# Mutating a minibinder against a GNAT acetyltransferase

The target is an acetyltransferase (GNAT) family protein from Glycomycetaceae.

Target sequence: MSSTATADEIRGLSGYVVRQAEPGDIADARSVMLDTVYRDFGHGYLPQWHADIIDVESFYLAPEDNALFVAERGGRVVATAGVRGQTPTSPPHPPEVADRFEEGRTASLYRVYVRPEHRRRGLAGALVDACLDFAASRERYTGVYLHTDARTPGAVEFWSRRGAVLFDERVAVNEHRGDAGEPFETVHFRLRLPR

Starting binder: SKYRMSQDGREGEILRWVQREVRKIRRSKDPEEKRKILREISEFLVQQEGLSPQFIQMVIEILIKYLSDIPAVSDELKEFIKKLREMLQ

Predicted starting complex, target first:
């Protein structure tokens, strides 16, 4: 067997295991996702946007081009990151986003969540690396997409280190508005597939 | 694999798009641009199949909240809401 150190061993993630989720992880992973969504949603989101949280198996485990990765500590899931084969289209995505992806060949990242007490230990980065390695292993994928809410502390900085901004609604949409209103908060990214 | 395409990621993305587009309508200073954007929303949504009743109701609420006080789109808004309500039937 290979003796190459894993990313978690190299980065000092001792005490955590980063791995692909199995059916036995579903309840724990759902709990992380629901807790995060409940705590972090300010407005506008409705439970039906969360079908992938309710049916983790169908969205992340059963399809061969999808995956869910988890970080666990002491047998409990404390962080997630998901990959689903979904290519942005316009509509409903901005054309500046959709035009950057080949039809049917995009891995989108979802539910990159770390419980608060486990943050700032490199878990999100390790999970995203696992997602990117998975996506790179699939011949289907030529691009990686995600969007994030800029109000989430550190999110734009985190993703900006890992990819290119395709469309920043805070600038592009708000600069064209007439009267003052609530600013748009979504930033859209393309990440690089590892070769 | 109908569960992946017909359920929830799609409705969430559409709702975010609707929210972006209605705010463009509010912020635009050109009445014809406002009407054009609303028509584009209407044409896309009425062609979608399998939208949940809850999603359609959310779209109606957004349209009313953000557009009901904009005279330039009043006729188009009324017609679009009527179409959405018919989709609930």
């Amino acid at each position: 067997m290979s003796s190459t150190a894993t990313a978690d061993e190299i980065r000092g993630l001792s005490g955590y295991v980063v791995r692909q989720a199995e059916p036995g992880d579903i309840a724990d992973a759902r709990s992380v996702m629901l807790d995060t969504v409940y705590r972090d949603f300010g407005h506008g989101y409705l439970p039906q946007w969360h079908a992938d949280i309710i049916d983790v198996e169908s969205f992340y485990l059963a399809p061969e081009d999808n995956a869910l990765f988890v970080a666990e500590r002491g047998g409990r899931v404390v962080a997630t990151a998901g990959v689903r084969g979904q290519t942005p289209t316009s509509p409903p995505h901005p054309p500046e986003v959709a035009d950057r992806f080949e039809e049917g060949r995009t891995a989108s990242l979802y539910r990159v969540y770390v419980r608060p007490e486990h943050r700032r230990r490199g878990l999100a980065g390790a999970l995203v690396d696992a997602c990117l390695d998975f996506a790179a292993s699939r011949e289907r994928y030529t691009g990686v997409y995600l969007h994030t809410d800029a109000r989430t502390p550190g999110a734009v900085e985190f993703w900006s280190r890992r990819g290119a901004v395709l469309f920043d609604e805070r600038v592009a949409v708000n600069e064209h508005r007439g009267d003052a209103g609530e600013p748009f908060e979504t930033v859209h990214f393309r990440l690089r597939l590892p070769r | 694999s109908k569960y992946r395409m017909s359920q929830d990621g799609r409705e969430g993305e559409i709702l975010r798009w609707v929210q972006r587009e209605v705010r463009k309508i509010r912020r635009s200073k050109d009445p014809e641009e406002k009407r054009k954007i609303l028509r584009e929303i209407s044409e896309f949504l009425v062609q979608q199949e399998g939208l949940s009743p809850q999603f359609i109701q959310m779209v109606i609420e957004i349209l009313i909240k953000y557009l009901s006080d904009i005279p330039a789109v009043s006729d188009e808004l009324k017609e679009f809401i009527k179409k959405l309500r018919e989709m609930l039937q």

All structures and binding outcomes here are computed predictions, with no experiments behind them.

## Helix 1 and the target's proline loop

Q: In predicted binding, is E13D/L15W/R27K/V73I an improvement or a regression over the starting binder?

A: An improvement. The pose shifts, and the shorter D13 hydrogen-bonds to target H93 while still packing against P92. Binder K27 adds a hydrogen bond to target H176, position 15 loses contact with target W49, and I73 stays off the interface. The new bonds may explain the gain. This mutant becomes the reference, the best design so far and the base for further mutations.

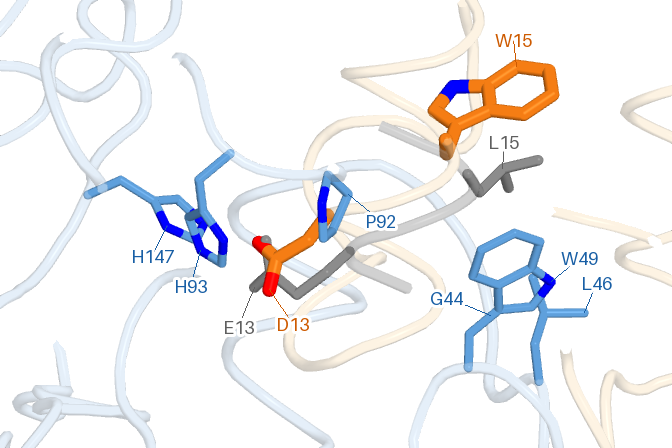
E13D/L15W near target W49, P92 and H93, with old side chains gray, new ones orange and target residues blue. In every panel, a dashed line is a polar contact in that particular model; a bond that most other predictions lack is treated as absent in the text.

Q: Does K27Y/Y66N show enhanced predicted affinity over the reference?

A: No, comparable, so the reference stays. Binder Y27 trades the hydrogen bond to target H176 for one to the R177 backbone, while the smaller N66 loses contact with target A180 and G181.

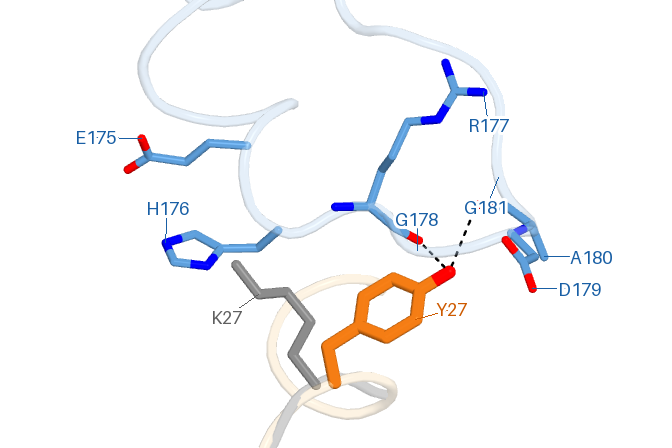
K27Y beside target H176 and R177.

Q: Does R20Y/Y66N leave predicted binding unchanged?

A: No, it goes down. Binder R20 forms a salt bridge with target E169 and a hydrogen bond to the P92 backbone. Tyrosine loses both, though it still touches target V173 and F184. Since the previous mutant tolerates Y66N, R20Y is the likelier cause.

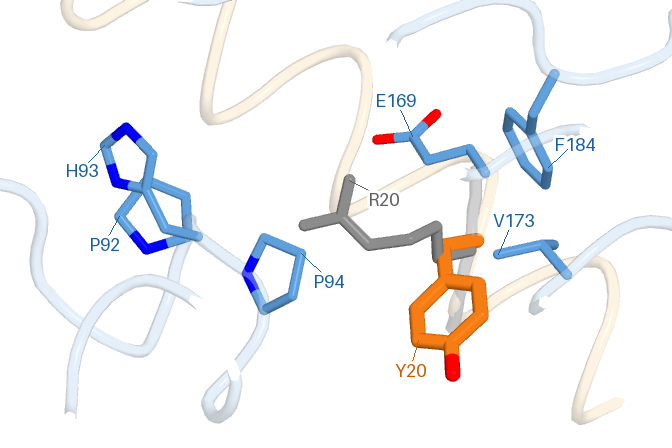
R20Y among target P92, E169, V173 and F184.

Q: Could K2L/D13Y give the binder a tighter hold?

A: No, the predicted hold is far looser, and no reliable pose emerges. In the reference, K2 only grazes target H43, whereas D13 hydrogen-bonds to target H93. A bulky ring may fit poorly there, but there are no contacts to confirm it.

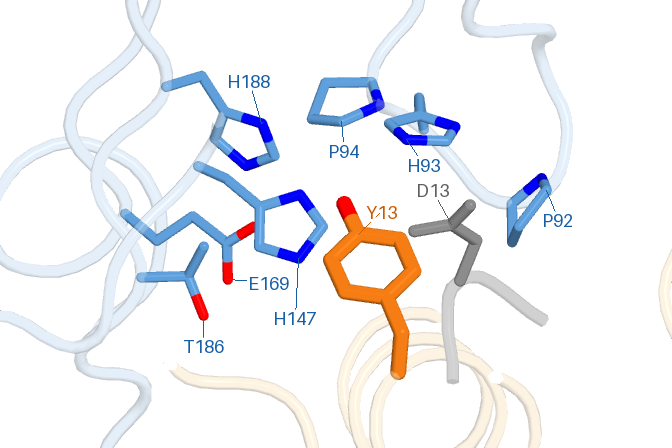
D13Y near target P92, H93 and H147.

Q: What does D13F/F55L do to affinity?

A: Predicted affinity decreases. In a shifted pose, binder F13 reaches target H147 and H188 but cannot hydrogen-bond to H93. Binder L55 and M58 both lose contact with target W49. The ring's extra packing apparently fails to cover these losses.

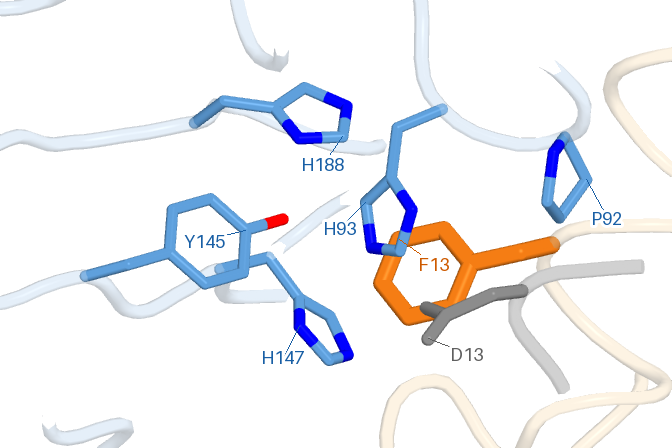
D13F with target H93, H147 and H188.

## The N-terminal loop and the helices

Q: Does R4E/D8Q/D13T/R20I leave the target more firmly bound?

A: No, far less firmly in the prediction. The pose shifts, binder position 4 leaves the like-charged target R151 for F41, and Q8 makes a backbone hydrogen bond to target H147. However, T13 loses the bond to target H93, and I20 keeps only its packing against target F184. Losing both polar anchors plausibly outweighs any gain in the loop.

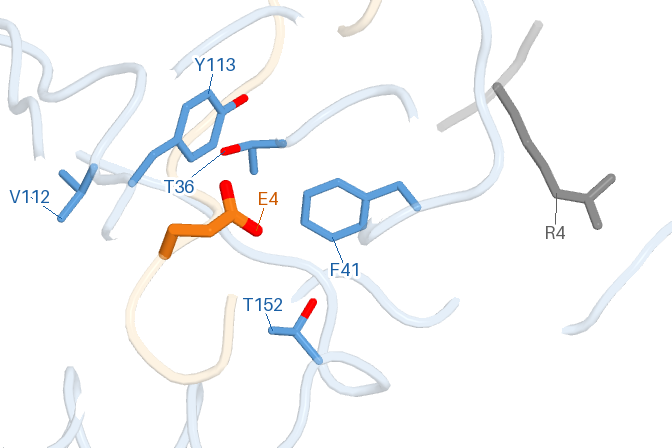
R4E near target F41 and T152, with the old binder laid onto the new pose.

Q: Is Q7M/W17Y an improvement or a regression in predicted binding?

A: An improvement, and both mutations carry forward. Binder Q7 hardly reaches target W49, whereas methionine, flexible and nonpolar, settles against its ring. Y17 preserves the aromatic packing on target P91 and P92. The pose also shifts, bringing binder E11 against target Q48 and binder F44 against target P92. Neither mutation can take sole credit.

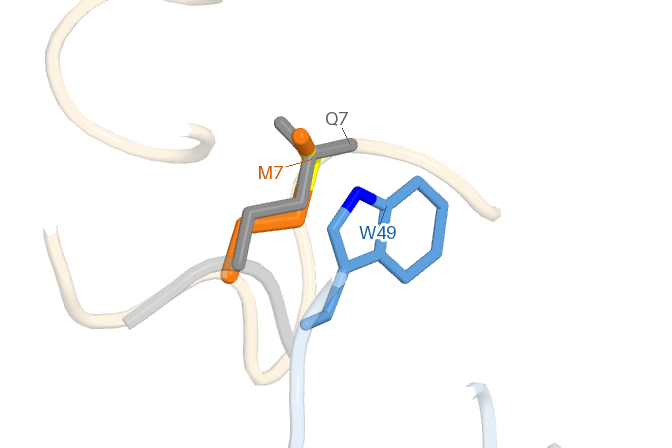
Q7M beside target W49.

Q: Does R23P/F55V enhance predicted affinity over the reference?

A: No, it is comparable, and neither mutation is kept. Proline gives up binder R23's hydrogen bonds to target N174 and the E182 backbone, while V55 packs against target W49 in a shifted pose. Either those bonds matter little or the new packing compensates.

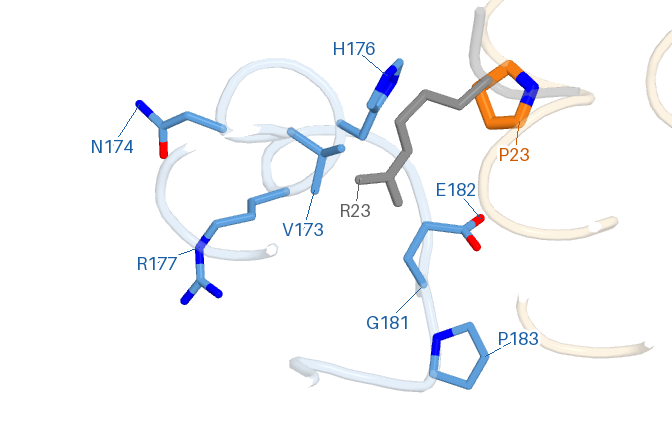
R23P near target N174, H176 and E182.

Q: Does S6D/D8Q leave predicted binding unchanged?

A: No, it goes up, making this the new reference. The salt bridge to target R111 moves from binder position 8 to 6. Where serine only touches target F41, D6 also packs against V37 and hydrogen-bonds to Y113 and, through the backbone, H43. Binder Q8 hydrogen-bonds to target Y113 and the R111 backbone.

Nearby, binder R4 gains a salt bridge with target D149 and a hydrogen bond to T152. Moving the negative charge seems to seat the whole loop better.

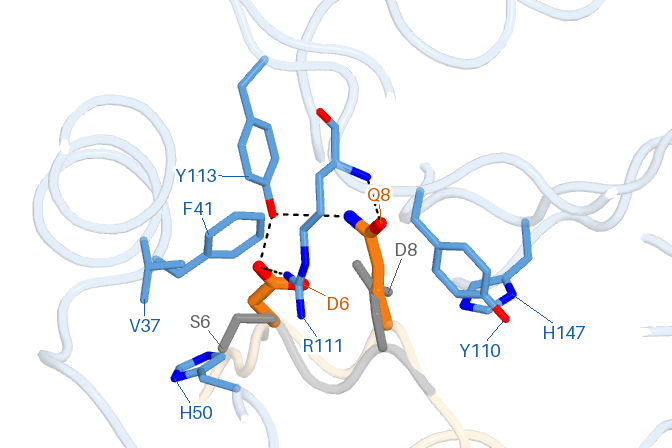
S6D/D8Q among target V37, F41, R111 and Y113.

Q: Could E11S/D13L tighten the binder's hold?

A: No, the modelled hold is much looser. S11 still touches target W49, but L13 loses the hydrogen bond to target H93 while adding packing on H147. Binder D6 also lets go of target V37 and H43. Again, nonpolar bulk looks like a poor substitute for aspartate at position 13.

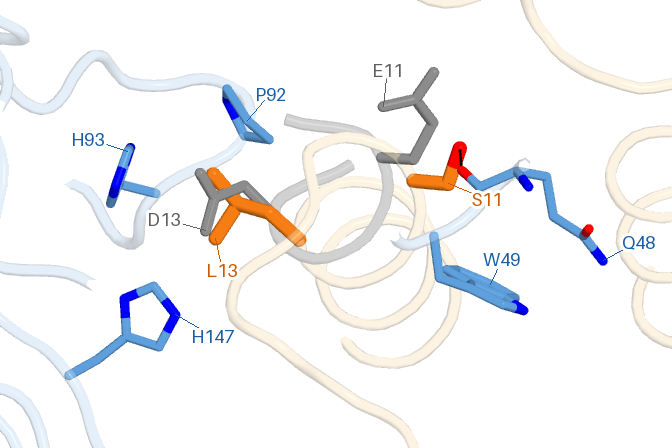
E11S/D13L near target W49, H93 and H147.

## The binder's arginines and their neighbours

Q: How does R4M/D6F/R23L/R26K affect affinity?

A: There is no discernible predicted effect, so the reference stands. M4 and F6 lose the salt bridges to target D149 and R111, and L23 retains only its contact with target R177. In return, K26 touches target A180 and binder E11 hydrogen-bonds to target W49. These modest gains don't readily explain why so much loss is tolerated.

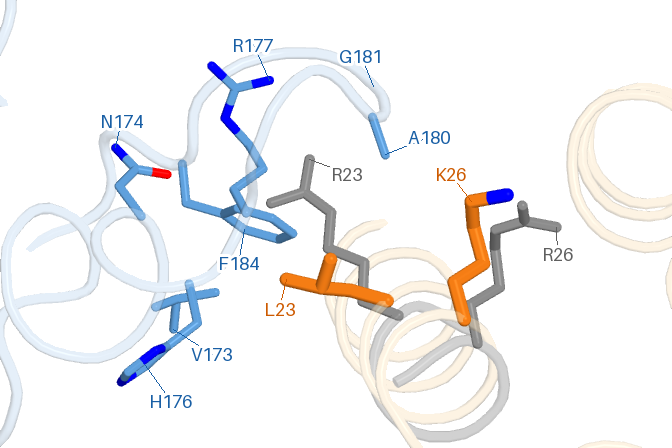
R23L/R26K beside target R177 and A180.

Q: Is the target bound more firmly with R20I/F44L?

A: No, it is predicted to be bound far less firmly. L44 keeps the contacts with target P91 and P92. I20 still packs against target V173 and F184 but cannot bond to E169 or the P92 backbone, and binder R4 loses its bridge to target D149. As with tyrosine, packing alone seems insufficient at position 20.

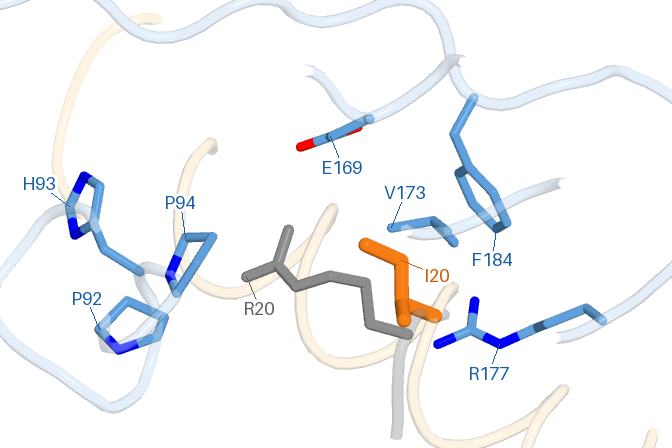
R20I among target P92, E169, V173 and F184.

Q: For predicted binding, is R4D/Y66F an improvement or a regression?

A: A regression. Binder R4 bonds to target D149, T152 and the D40 backbone. Aspartate exchanges all that for a salt bridge with target R151, and sits near the like-charged E182. F66 lacks the hydroxyl to hydrogen-bond with the target's G181 backbone. Either change could contribute.

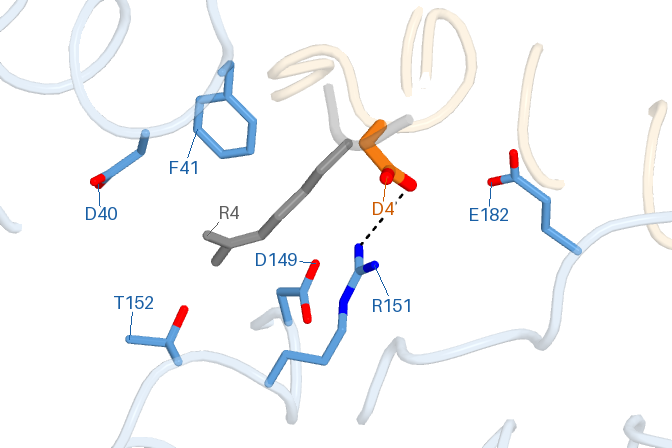
R4D near target D149, R151 and E182.

Q: Does R4N/Y17F show enhanced affinity?

A: No, computed affinity is diminished. The short, neutral N4 only brushes target D149 and R151, and binder Q8 loses its bond to target Y113. F17 packs against the same prolines as tyrosine, which points toward the binder's loop, although the earlier mutant carrying R4M shows that arginine can be spared.

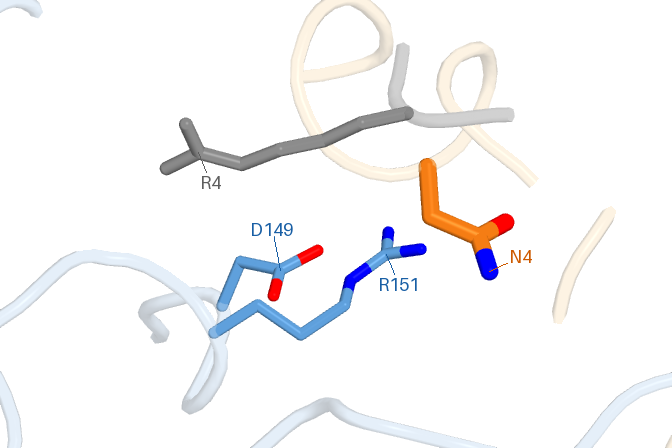
R4N near target D149 and R151, with the old binder laid onto the new pose.

## Along the face of helix 1

Q: Does G12I/Y17I/R23T/F55T leave binding unchanged?

A: No, predicted binding falls sharply, with no dependable pose. The mutations remove the rings facing target P91, P92 and W49, and put three β-branched residues, which tend to disfavor helices, into helix 1. Either could hurt, but the causes can't be separated.

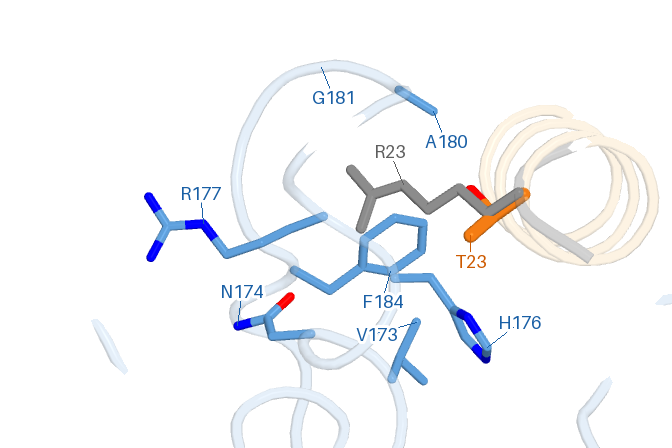
R23T near target H176, R177 and F184, with the mutant laid onto the reference pose.

Q: Could S1N/K27N give a tighter hold?

A: No, the predicted hold stays similar, and the reference is retained. Binder position 1 makes no lasting contact either way. N27 still packs against target H176 and adds a bond to its backbone, perhaps offset by binder Y66 losing its bond to target G181.

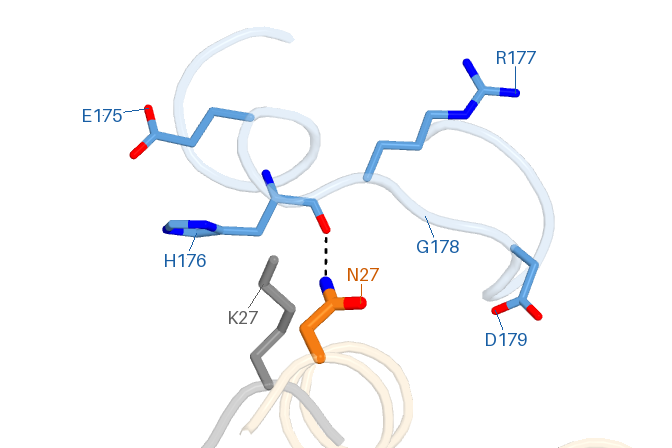
K27N beside target H176.

Q: What is the effect of Q8I/Q19V/R23G/S52L on affinity?

A: Predicted affinity decreases. I8 packs against target Y110 and R111 but loses glutamine's hydrogen bonds. V19 and L52 keep their contacts with target F184 and Q48, respectively, while G23 gives up arginine's packing and bonds. Since mutants with proline or leucine at 23 hold level, the lost bonds at position 8 may matter more.

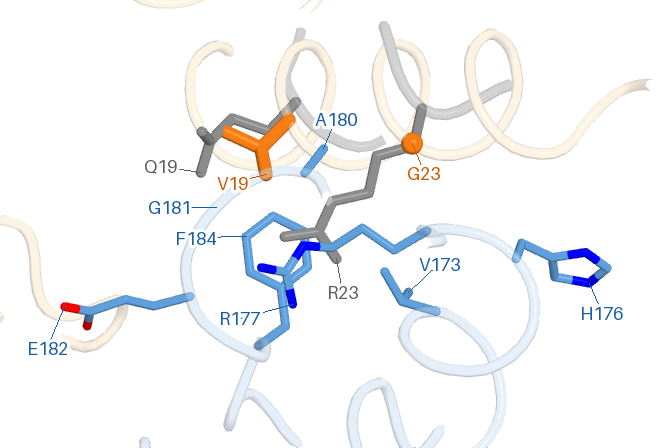
Q19V/R23G near target H176, R177 and F184.

Q: Does R16M/Y17I leave the target more firmly bound than the reference does?

A: No, predicted binding is far weaker, and the binder cannot be placed with confidence. In the reference, R16 hydrogen-bonds to target H147 and Y17 lies against target P91 and P92. Both mutants carrying Y17I lack a reliable pose, suggesting that the ring matters, though neither isolates it.

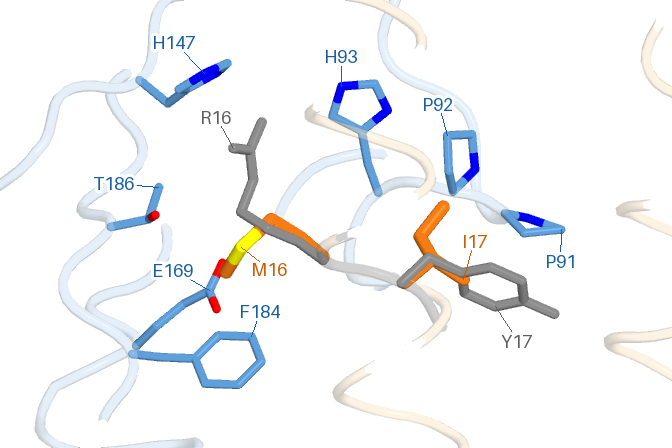
R16M/Y17I near target P91, P92 and H147, with the mutant laid onto the reference pose.

## The whole interface

The best design carries S6D/Q7M/D8Q/E13D/L15W/W17Y/R27K/V73I. It has a confidently modelled interface and is predicted to bind far better than the starting binder.

Final binder: SKYRMDMQGREGDIWRYVQREVRKIRKSKDPEEKRKILREISEFLVQQEGLSPQFIQMVIEILIKYLSDIPAISDELKEFIKKLREMLQ

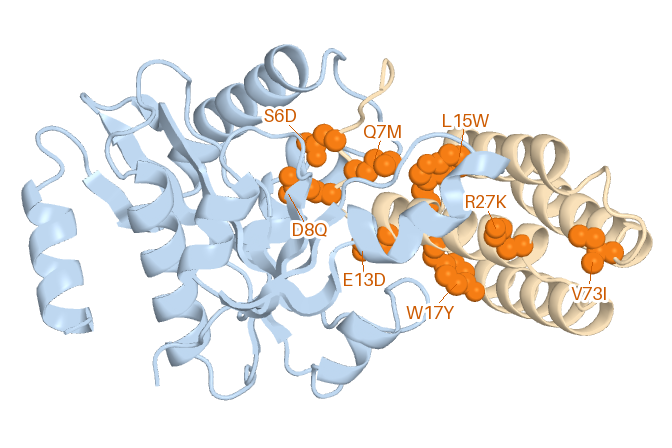
The final complex, with the target pale blue, the binder pale orange and side chains that differ from the start as orange spheres.

Because mutations come in groups, preferences at single positions are inferences. On the binder's helix 1, the predictions favor aspartate at 13 to hydrogen-bond with target H93, an aromatic ring at 17 against target P91 and P92, and arginine at 20 to reach target E169 and the P92 backbone. Binder R16, bonded to target H147, is prudent to keep.

In the binder's N-terminal loop, they favor nonpolar M7 against target W49, polar D6 and Q8 facing target R111 and Y113, and R4 paired with target D149, although one mutant holds level without R4 and D6. Binder positions 23 and 27 accept more variety.

The changes most consistently tied to weaker predicted binding, and so the ones to avoid, are bulky or nonpolar residues at binder position 13, isoleucine at 17 and uncharged replacements at 20.